Side-chain preferences of a nanobody designed against a single-strand DNA-binding protein

The starting design is a 126-residue nanobody modelled with its CDR loops against the strands and an adjoining helix of the single-strand DNA-binding protein of Rhodothermus profundi. All structures and binding effects described here are computational predictions, not measurements.

Target sequence: MGQEHLQRTVNQVILLGRLAVLPERMSEEKGLPVCRMQLVTEEWTHDAAGALTTRTEHHVLQAEGALADFCLQRLVPGQQLYIEGVLRRNEQAAHGQPWPVVVHVQKLLVASWKTDIEAEDREPQ

Starting nanobody: QVQLQESGGGLVQAGGSLRLSCAASGGTSNIFQMAWFRQAPGKAREFAAGIIVPIGVTDYEDSVKGRFTISRDNAKNTMYLQMNSLKPEDTAVYYCAAFLYSPDGVGDLGYFDYYWGKGTQVTVSS

Backbone model:
């Protein structure tokens, strides 16, 4: 028992995309804040006639606890986000929601680049 | 704490090439992004090229796209900027920058976000 390893399974999602709308506060679960987000990704693809076109995919993300509070307070539409997470069954599906699986967010980082100096100079350490 | 050291700057004729290096040390496991910014005389410091370290995705300012290539050697914690077809308007001090993420994977790091190198001068003569 003590020398057994976990079975080899992987449940991992990595996304880089843009926040589509303001994060939405959801009902608390087990006393923790919960927020829902929609992330948009795009890729080039070809239609049936072979012409180059764009596929847009919307991903439903869910965050809990301190991460949910951060998202609700700080994120705005259009921000580019790097997401690591796992696929989870949407526990809200029984309430008529159309997404049976969501990305449960484990790591969220703002990936936008600054194009101008917006902050005061940082002292070297 | 992360420390950044640039090298590879110098004087080059228009149409020439240079390769800049930025070696990162101290606390490098939390680096999420690395980038090159540049500051021409009398102008604000501006983004030139960047890389998102965990996935290797790159982005470029329009004026350098197609001429500059950013890359990173993860084993050496060193970032490079290959600059080809240099123009006099590329003359600037080039700064290496690193953006760190929180160990908790949470953070709005939208201000005071970058650790900066001291810069390296690139001068392109006409």
């Amino acid at each position: 028992m003590g020398q057994e390893h976990l079975q080899r399974t992987v449940n991992q999602v990595i996304l880089l995309g843009r926040l589509a709308v303001l994060p939405e506060r959801m009902s608390e679960e087990k006393g923790l804040p919960v927020c829902r987000m929609q992330l948009v990704t795009e890729e080039w693809t070809h239609d049936a006639a072979g012409a180059l076109t764009t596929r847009t995919e919307h991903h439903v993300l869910q965050a809990e606890g301190a991460l949910a509070d951060f998202c609700l307070q700080r994120l705005v539409p259009g921000q580019q986000l790097y997401i690591e997470g796992v696929l989870r069954r949407n526990e809200q599906a029984a309430h008529g929601q159309p997404w049976p699986v969501v990305v449960h967010v484990q790591k969220l980082l703002v990936a936008s680049w600054k194009t101008d100096i917006e902050a005061e100079d940082r002292e070297p350490q | 704490q992360v420390q950044l050291q640039e090298s590879g700057g110098g004087l080059v004729q228009a149409g020439g090439s240079l390769r800049l290096s930025c070696a990162a040390s101290g606390g490098t496991s939390n680096i999420f992004q690395m980038a090159w910014f540049r500051q021409a005389p009398g102008k604000a410091r501006e983004f030139a090229a960047g890389i998102i370290v965990p996935i290797g995705v790159t982005d470029y300012e329009d004026s350098v796209k197609g001429r500059f290539t950013i890359s990173r050697d993860n084993a050496k914690n060193t970032m490079y900027l290959q600059m080809n077809s240099l123009k006099p308007e590329d003359t600037a001090v080039y700064y290496c920058a690193a953006f760190l993420y929180s160990p908790d994977g949470v953070g709005d790091l939208g201000y005071f976000d970058y650790y900066w190198g001291k810069g390296t001068q690139v001068t392109v003569s006409s």

Numbering is sequential along each chain, not by an antibody scheme, and residues belong to the nanobody unless assigned to the target. In CDR3, Y101 lies on target K107 and L109, and G105 forms a backbone hydrogen bond with target L108. V106 rests on L67 and F70 of the target helix, while D108 meets target F70 and forms a salt bridge with target R74. F32 in CDR1 also covers target L109. In CDR2, P54 and I55 sit against target Y82, with I55 reaching target L16. Q33, F47, I52 and D59 surround target W113. Each mutant is built on and compared with the baseline, the best design up to that point.

Y101F/G107S/G110S removes the hydroxyl from the ring on target K107 and L109 and replaces two glycines that graze the target. It is predicted to be tolerated, and the baseline stays. In a shifted pose, F101 adds target Y82, while the serines only brush the helix. The hydroxyl appears dispensable in this combination.

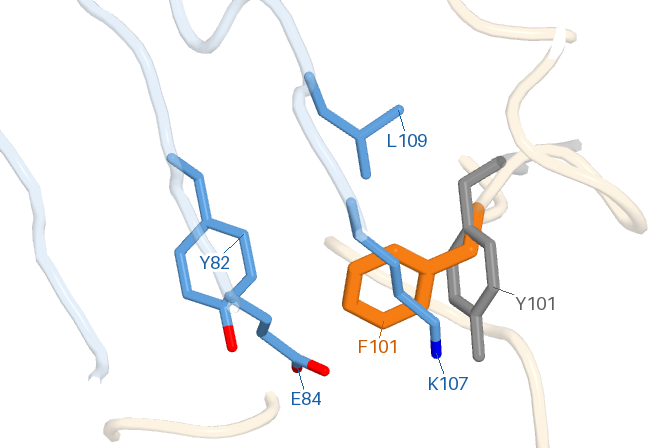
Y101F beside target Y82, K107 and L109, with the old side chain gray, the new one orange and target residues blue. The close-ups each come from a single predicted structure, whose polar contacts are dashed; only those that persist from model to model count as bonds in the text.

I55Y/G107T/Y115F changes the isoleucine on target L16 and Y82, the glycine near target L108 and V110, and a tyrosine without a stable partner. The combination is computed to be unfavorable and is dropped. No reliable pose emerges, so crowding at position 55 or 107 is only a possible explanation.

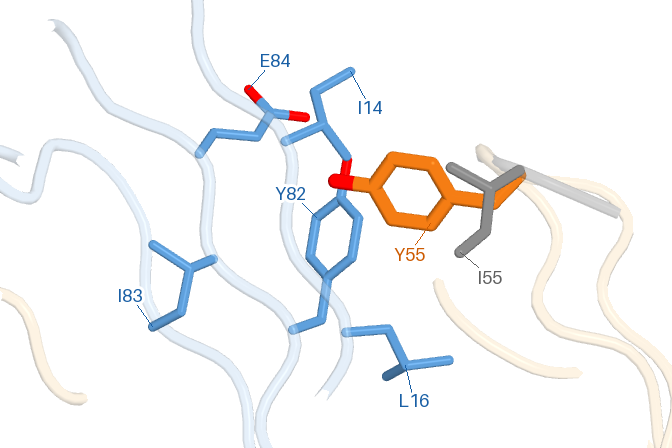
I55Y superimposed on the baseline pose, near target I14, L16 and Y82.

V106Y/G110R enlarges the valine on target L67 and F70 and a glycine lightly touching target K114. This pair is predicted to be advantageous and becomes the baseline. Y106 retains the valine's partners and adds target A66 and L108, although D108 leaves target F70. R110 merely skims target Q79. Fuller packing between helix and strand is a plausible cause, but the mutations are not tested separately.

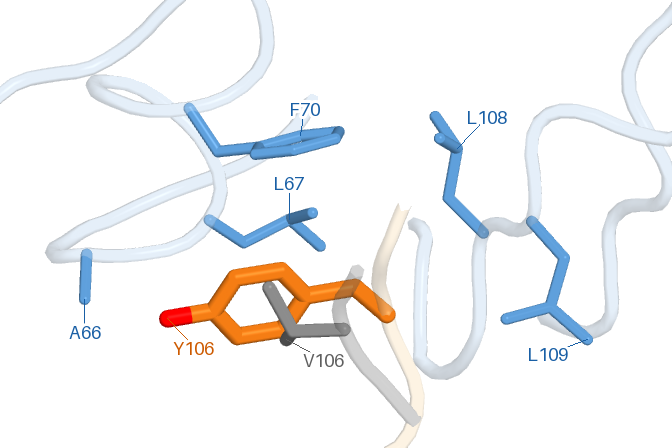
V106Y among target A66, L67, F70 and L108.

Y111Q replaces a ring in marginal contact with target R74. The computed effect is neutral, and tyrosine is retained. Q111 hydrogen-bonds to that arginine, a gain perhaps offset by the cost of taking both polar groups away from water.

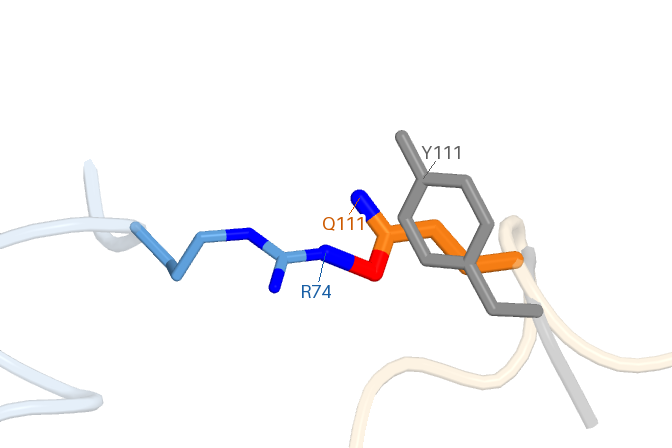
Y111Q next to target R74.

F32I/P54L/Y114F alters all three CDRs. In the baseline, F32 lies on target Y82 and L109, and P54 grazes target Y82. Y114 contacts target K114, I117 and R122, with a hydrogen bond to the arginine. The mutant is predicted to be severely damaging and is discarded. It cannot be placed on the target with confidence. Loss of the F32 ring, a less rigid CDR2 or removal of the Y114 hydroxyl could each contribute.

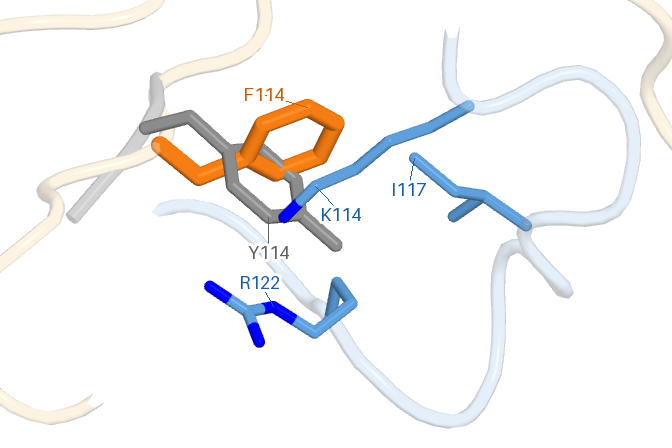
Y114F superimposed on the baseline pose, with target K114, I117 and R122.

In F99G/G105V/R110K, the replaced residues are a phenylalanine with no lasting contact, the glycine bonded to the backbone of target L108, and the arginine near target Q79. These changes are predicted to be tolerated but are not adopted. The nanobody shifts, none of the new residues engages the target steadily, Y106 leaves target L108, and G107 loses its backbone bonds to target L108 and V110. The contacts do not explain why these losses cost so little.

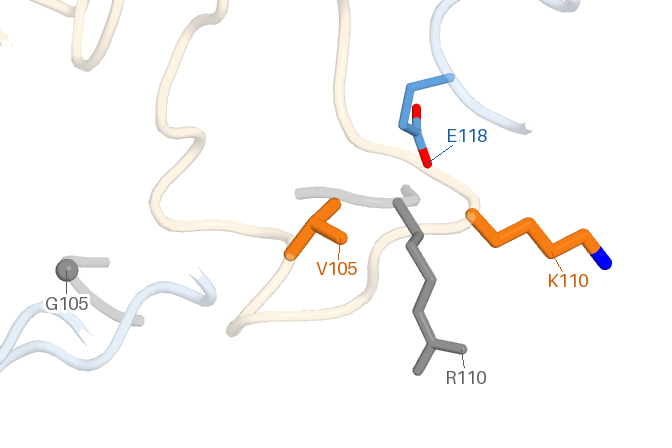
R110K and G105V with target E118, the baseline superimposed on the mutant's pose.

D108I/L109I changes an aspartate now resting on target V110 and a leucine that contacts target A111 and bonds to the backbone of target V110. The result is computed to be favorable, and both isoleucines enter the baseline. The pose adjusts so that I108 lies against target F70, R74 and V110, while I109 makes only light contacts. A hydrophobic side chain probably suits this largely nonpolar patch better than a carboxylate, though the gain belongs to the pair.

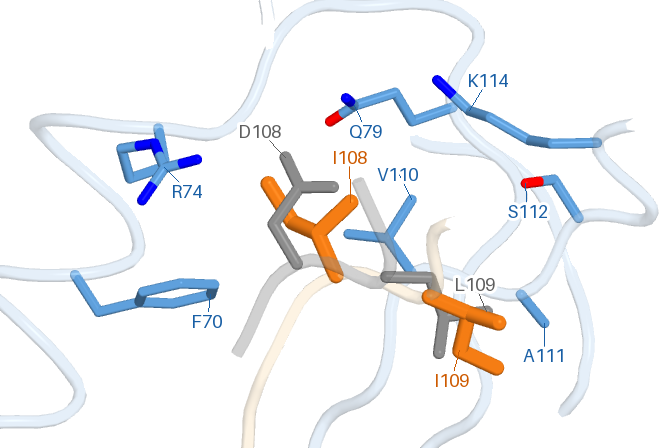
D108I and L109I near target F70, R74, V110 and A111.

F32P removes the CDR1 ring that covers target Y82 and L109. It is computed to be strongly unfavorable, so F32 remains. Proline scarcely reaches target L109 and the nanobody moves. I52 gains target Y82, but G105 and Y106 lose target L108, and I108 loses target V110. The ring may help hold CDR3 in register, and proline may also distort CDR1.

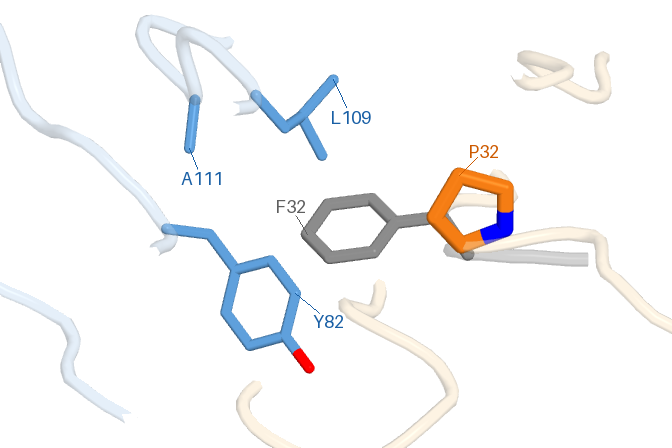
F32P opposite target Y82, L109 and A111.

Y101W enlarges the aromatic side chain lying on target K107 and L109. The mutation is predicted to be advantageous and is carried forward. W101 contacts target Y82 and K107, suggesting that the broader indole better spans the gap between the tyrosine ring and the lysine's aliphatic stem.

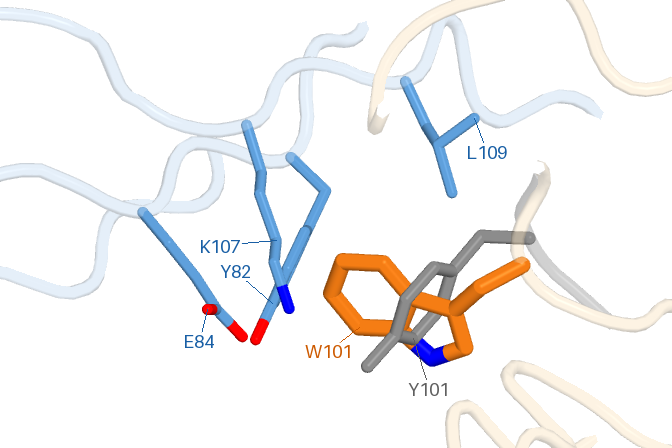
Y101W with target Y82, E84, K107 and L109.

Y114W makes the same exchange at a tyrosine that now only brushes target W113. Here it is computed to be unfavorable, and Y114 stays. The new indole rests against target T115, a contact that offers no clear reason for the decline.

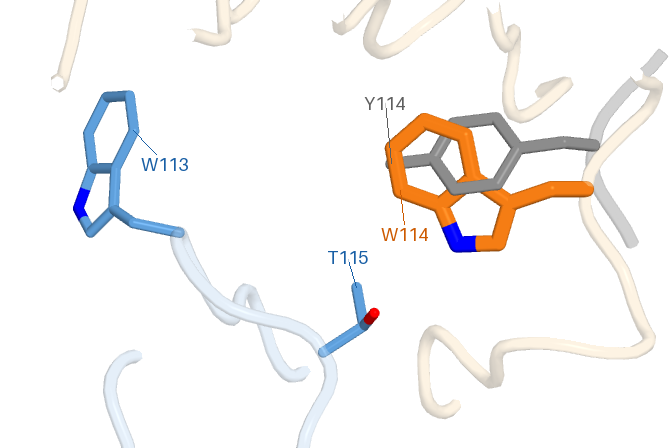
Y114W near target W113 and T115.

I108G deletes the side chain seated on target F70 and V110. Predicted to be highly damaging, it is rejected. The pose changes, and I109 moves onto target F70 while losing its backbone bond to target V110. W101 also parts from target Y82, and Y106 from target L108. The loss of packing, together with glycine's flexibility, probably unsettles the whole loop.

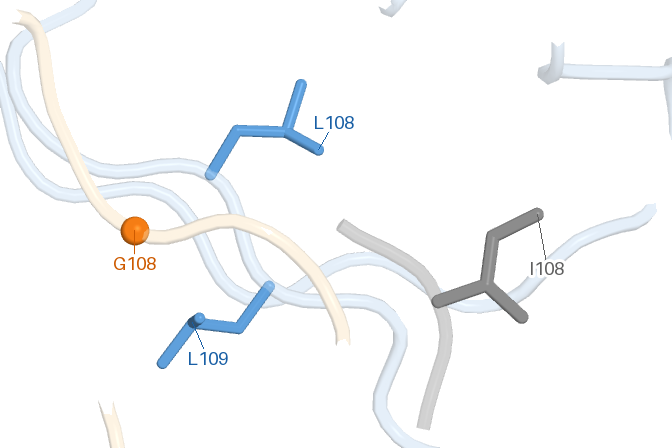
I108G with target L108 and L109, the baseline superimposed on the mutant's pose.

I52S puts a small polar residue where isoleucine contacts target L16 and W113. The effect is computed to be very unfavorable, and I52 is kept. The mutant has no dependable pose, but as a single change it suggests that nonpolar bulk here is important for seating CDR2.

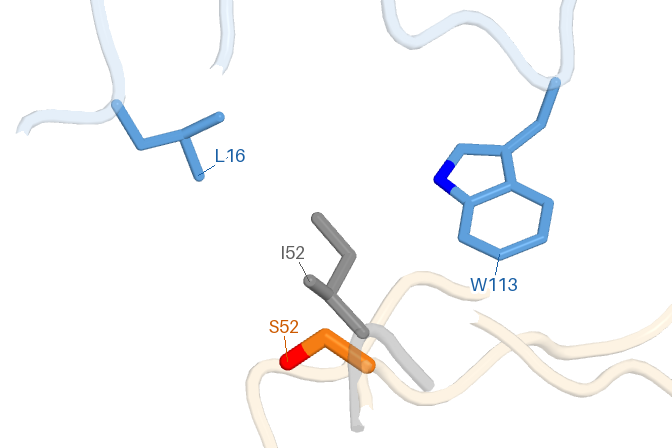
I52S superimposed on the baseline pose, beside target L16 and W113.

Y106L/I109E replaces the ring on target L67, F70 and L108, and the isoleucine that touches target A111 and pairs with the backbone of target V110. This mutant is predicted to be severely damaging and is set aside. Both new residues make only glancing contacts in a displaced pose. F32 gains target A111, but F99 loses target L109, W101 loses target Y82, and the G105 backbone bond breaks. Reduced packing at 106, a charge beside nonpolar surface at 109, or both may be responsible.

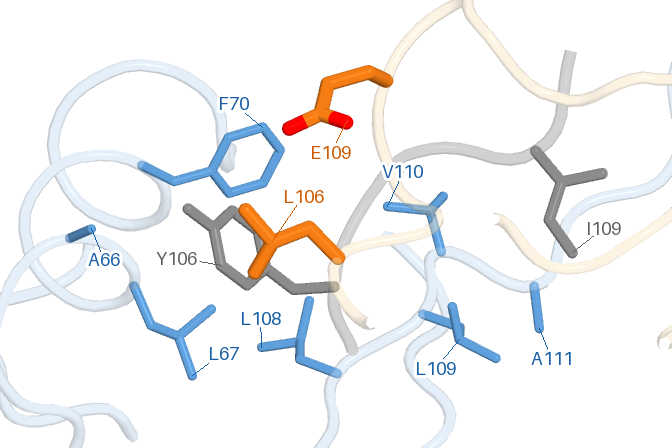
Y106L and I109E among target L67, F70, L108, V110 and A111.

G50R/G107L adds side chains to a glycine near target W113 and to the glycine whose backbone bonds to target L108 and V110. The pair is computed to be strongly unfavorable, leaving the baseline unchanged. The nanobody repositions, and R50 hydrogen-bonds to target Q80 and the backbone of target A111. However, L107 has no stable contact, I108 and I109 lose their hold on target V110, and D59 leaves target W113. Leucine may not fit where the backbones approach closely, although the arginine could also drive the shift.

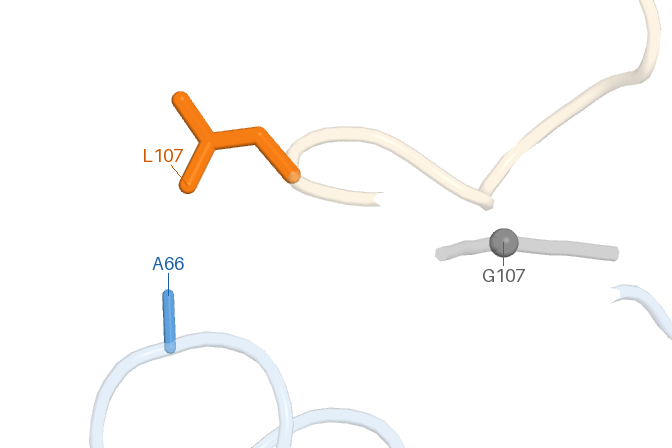
G107L with target A66, the baseline superimposed on the mutant's pose.

M34Y/I108Y introduces tyrosines at a methionine that grazes target W113 and at the isoleucine on target F70 and V110. It is predicted to be damaging and is not kept. Y34 remains marginal, while Y108 preserves the isoleucine's partners and adds packing on target R74 and a hydrogen bond to its backbone. These contacts do not account for the result. Position 34 usually faces the nanobody core, where a tyrosine might cause strain.

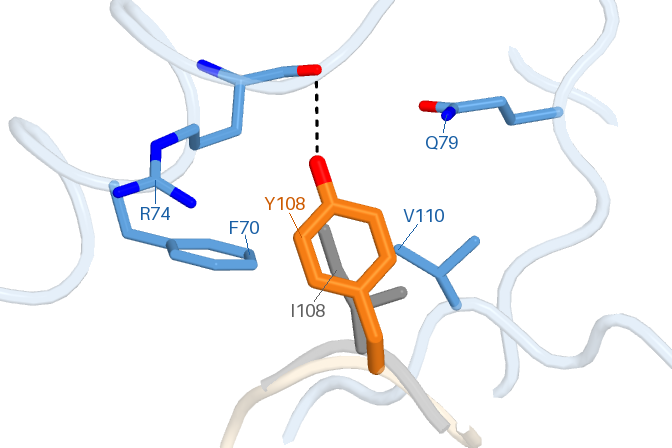
I108Y beside target F70, R74, Q79 and V110.

F112D places a carboxylate where phenylalanine lightly touches target D121. The change is predicted to be tolerated, with no gain, so F112 stays. D112 has no persistent partner, consistent with a peripheral position that can avoid the acidic target tail.

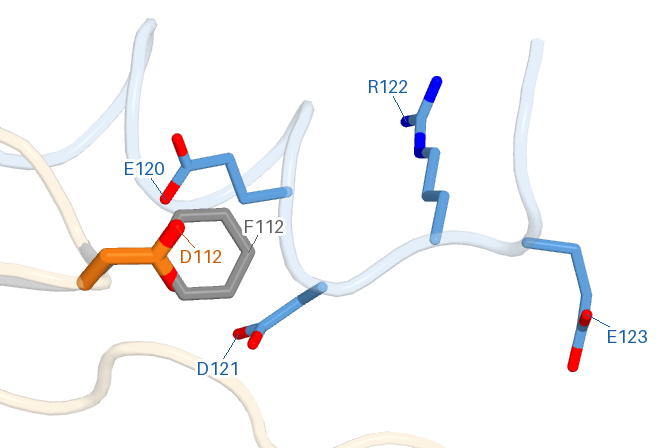
F112D near target E120, D121, R122 and E123.

G50K/P54S/S102P changes a glycine and a proline in slight contact with target W113 and Y82, respectively, and a serine with no regular partner. The combination is computed to be favorable and becomes the baseline. K50 forms a salt bridge with target D116, S54 hydrogen-bonds to target Y82, and P102 lies on target L109. Q33, F47 and D59 release target W113, while F47 gains target I117 and I109 gains target D116. Each new residue makes a plausible contribution, so none can be credited alone.

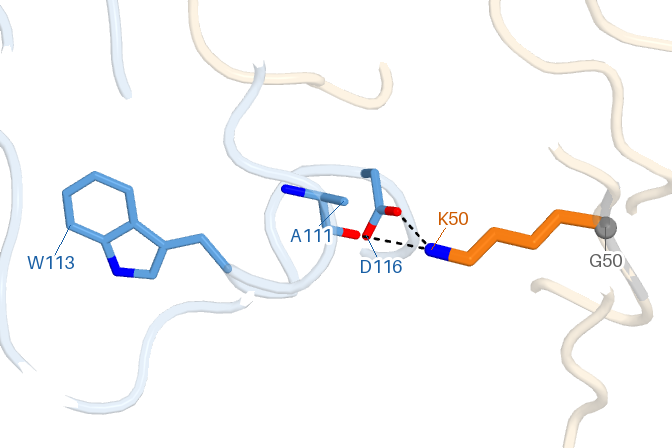
G50K with target A111, W113 and D116.

This mutant is the best design overall, carrying G50K/P54S/Y101W/S102P/V106Y/D108I/L109I/G110R. It is computed to be far more favorable than the start, and its interface is modelled with confidence.

Final nanobody: QVQLQESGGGLVQAGGSLRLSCAASGGTSNIFQMAWFRQAPGKAREFAAKIIVSIGVTDYEDSVKGRFTISRDNAKNTMYLQMNSLKPEDTAVYYCAAFLWPPDGYGIIRYFDYYWGKGTQVTVSS

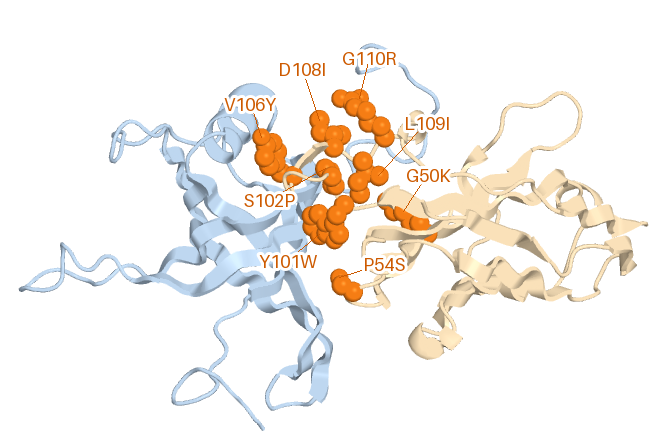
The final complex, with the target pale blue, the nanobody pale orange and side chains that differ from the start as orange spheres.

The predictions favor a binder that covers two largely nonpolar surfaces of this target. Around target L16, Y82, K107 and L109, they favor aromatic rings at 32 and 101, with tryptophan preferred at 101, and a hydrophobic side chain at 52. Between the target helix and target L108 and V110, they favor tyrosine at 106 and isoleucine at 108. G105, G107 and I109 pair with the target backbone in the best design, although one neutral mutant does without the glycine bonds. K50, S54 and P102 are favored as a set, supplying a positive charge for target D116, a hydroxyl for target Y82 and further packing on target L109.

The predictions argue against proline at 32, serine at 52 and glycine at 108. With less certainty, because the mutations come in combinations, they also disfavor side chains larger than serine at 107, leucine at 106 and glutamate at 109. Positions 111 and 112 accept the polar replacements tried, and an added hydrogen bond or contact at the periphery is not by itself enough to improve predicted binding.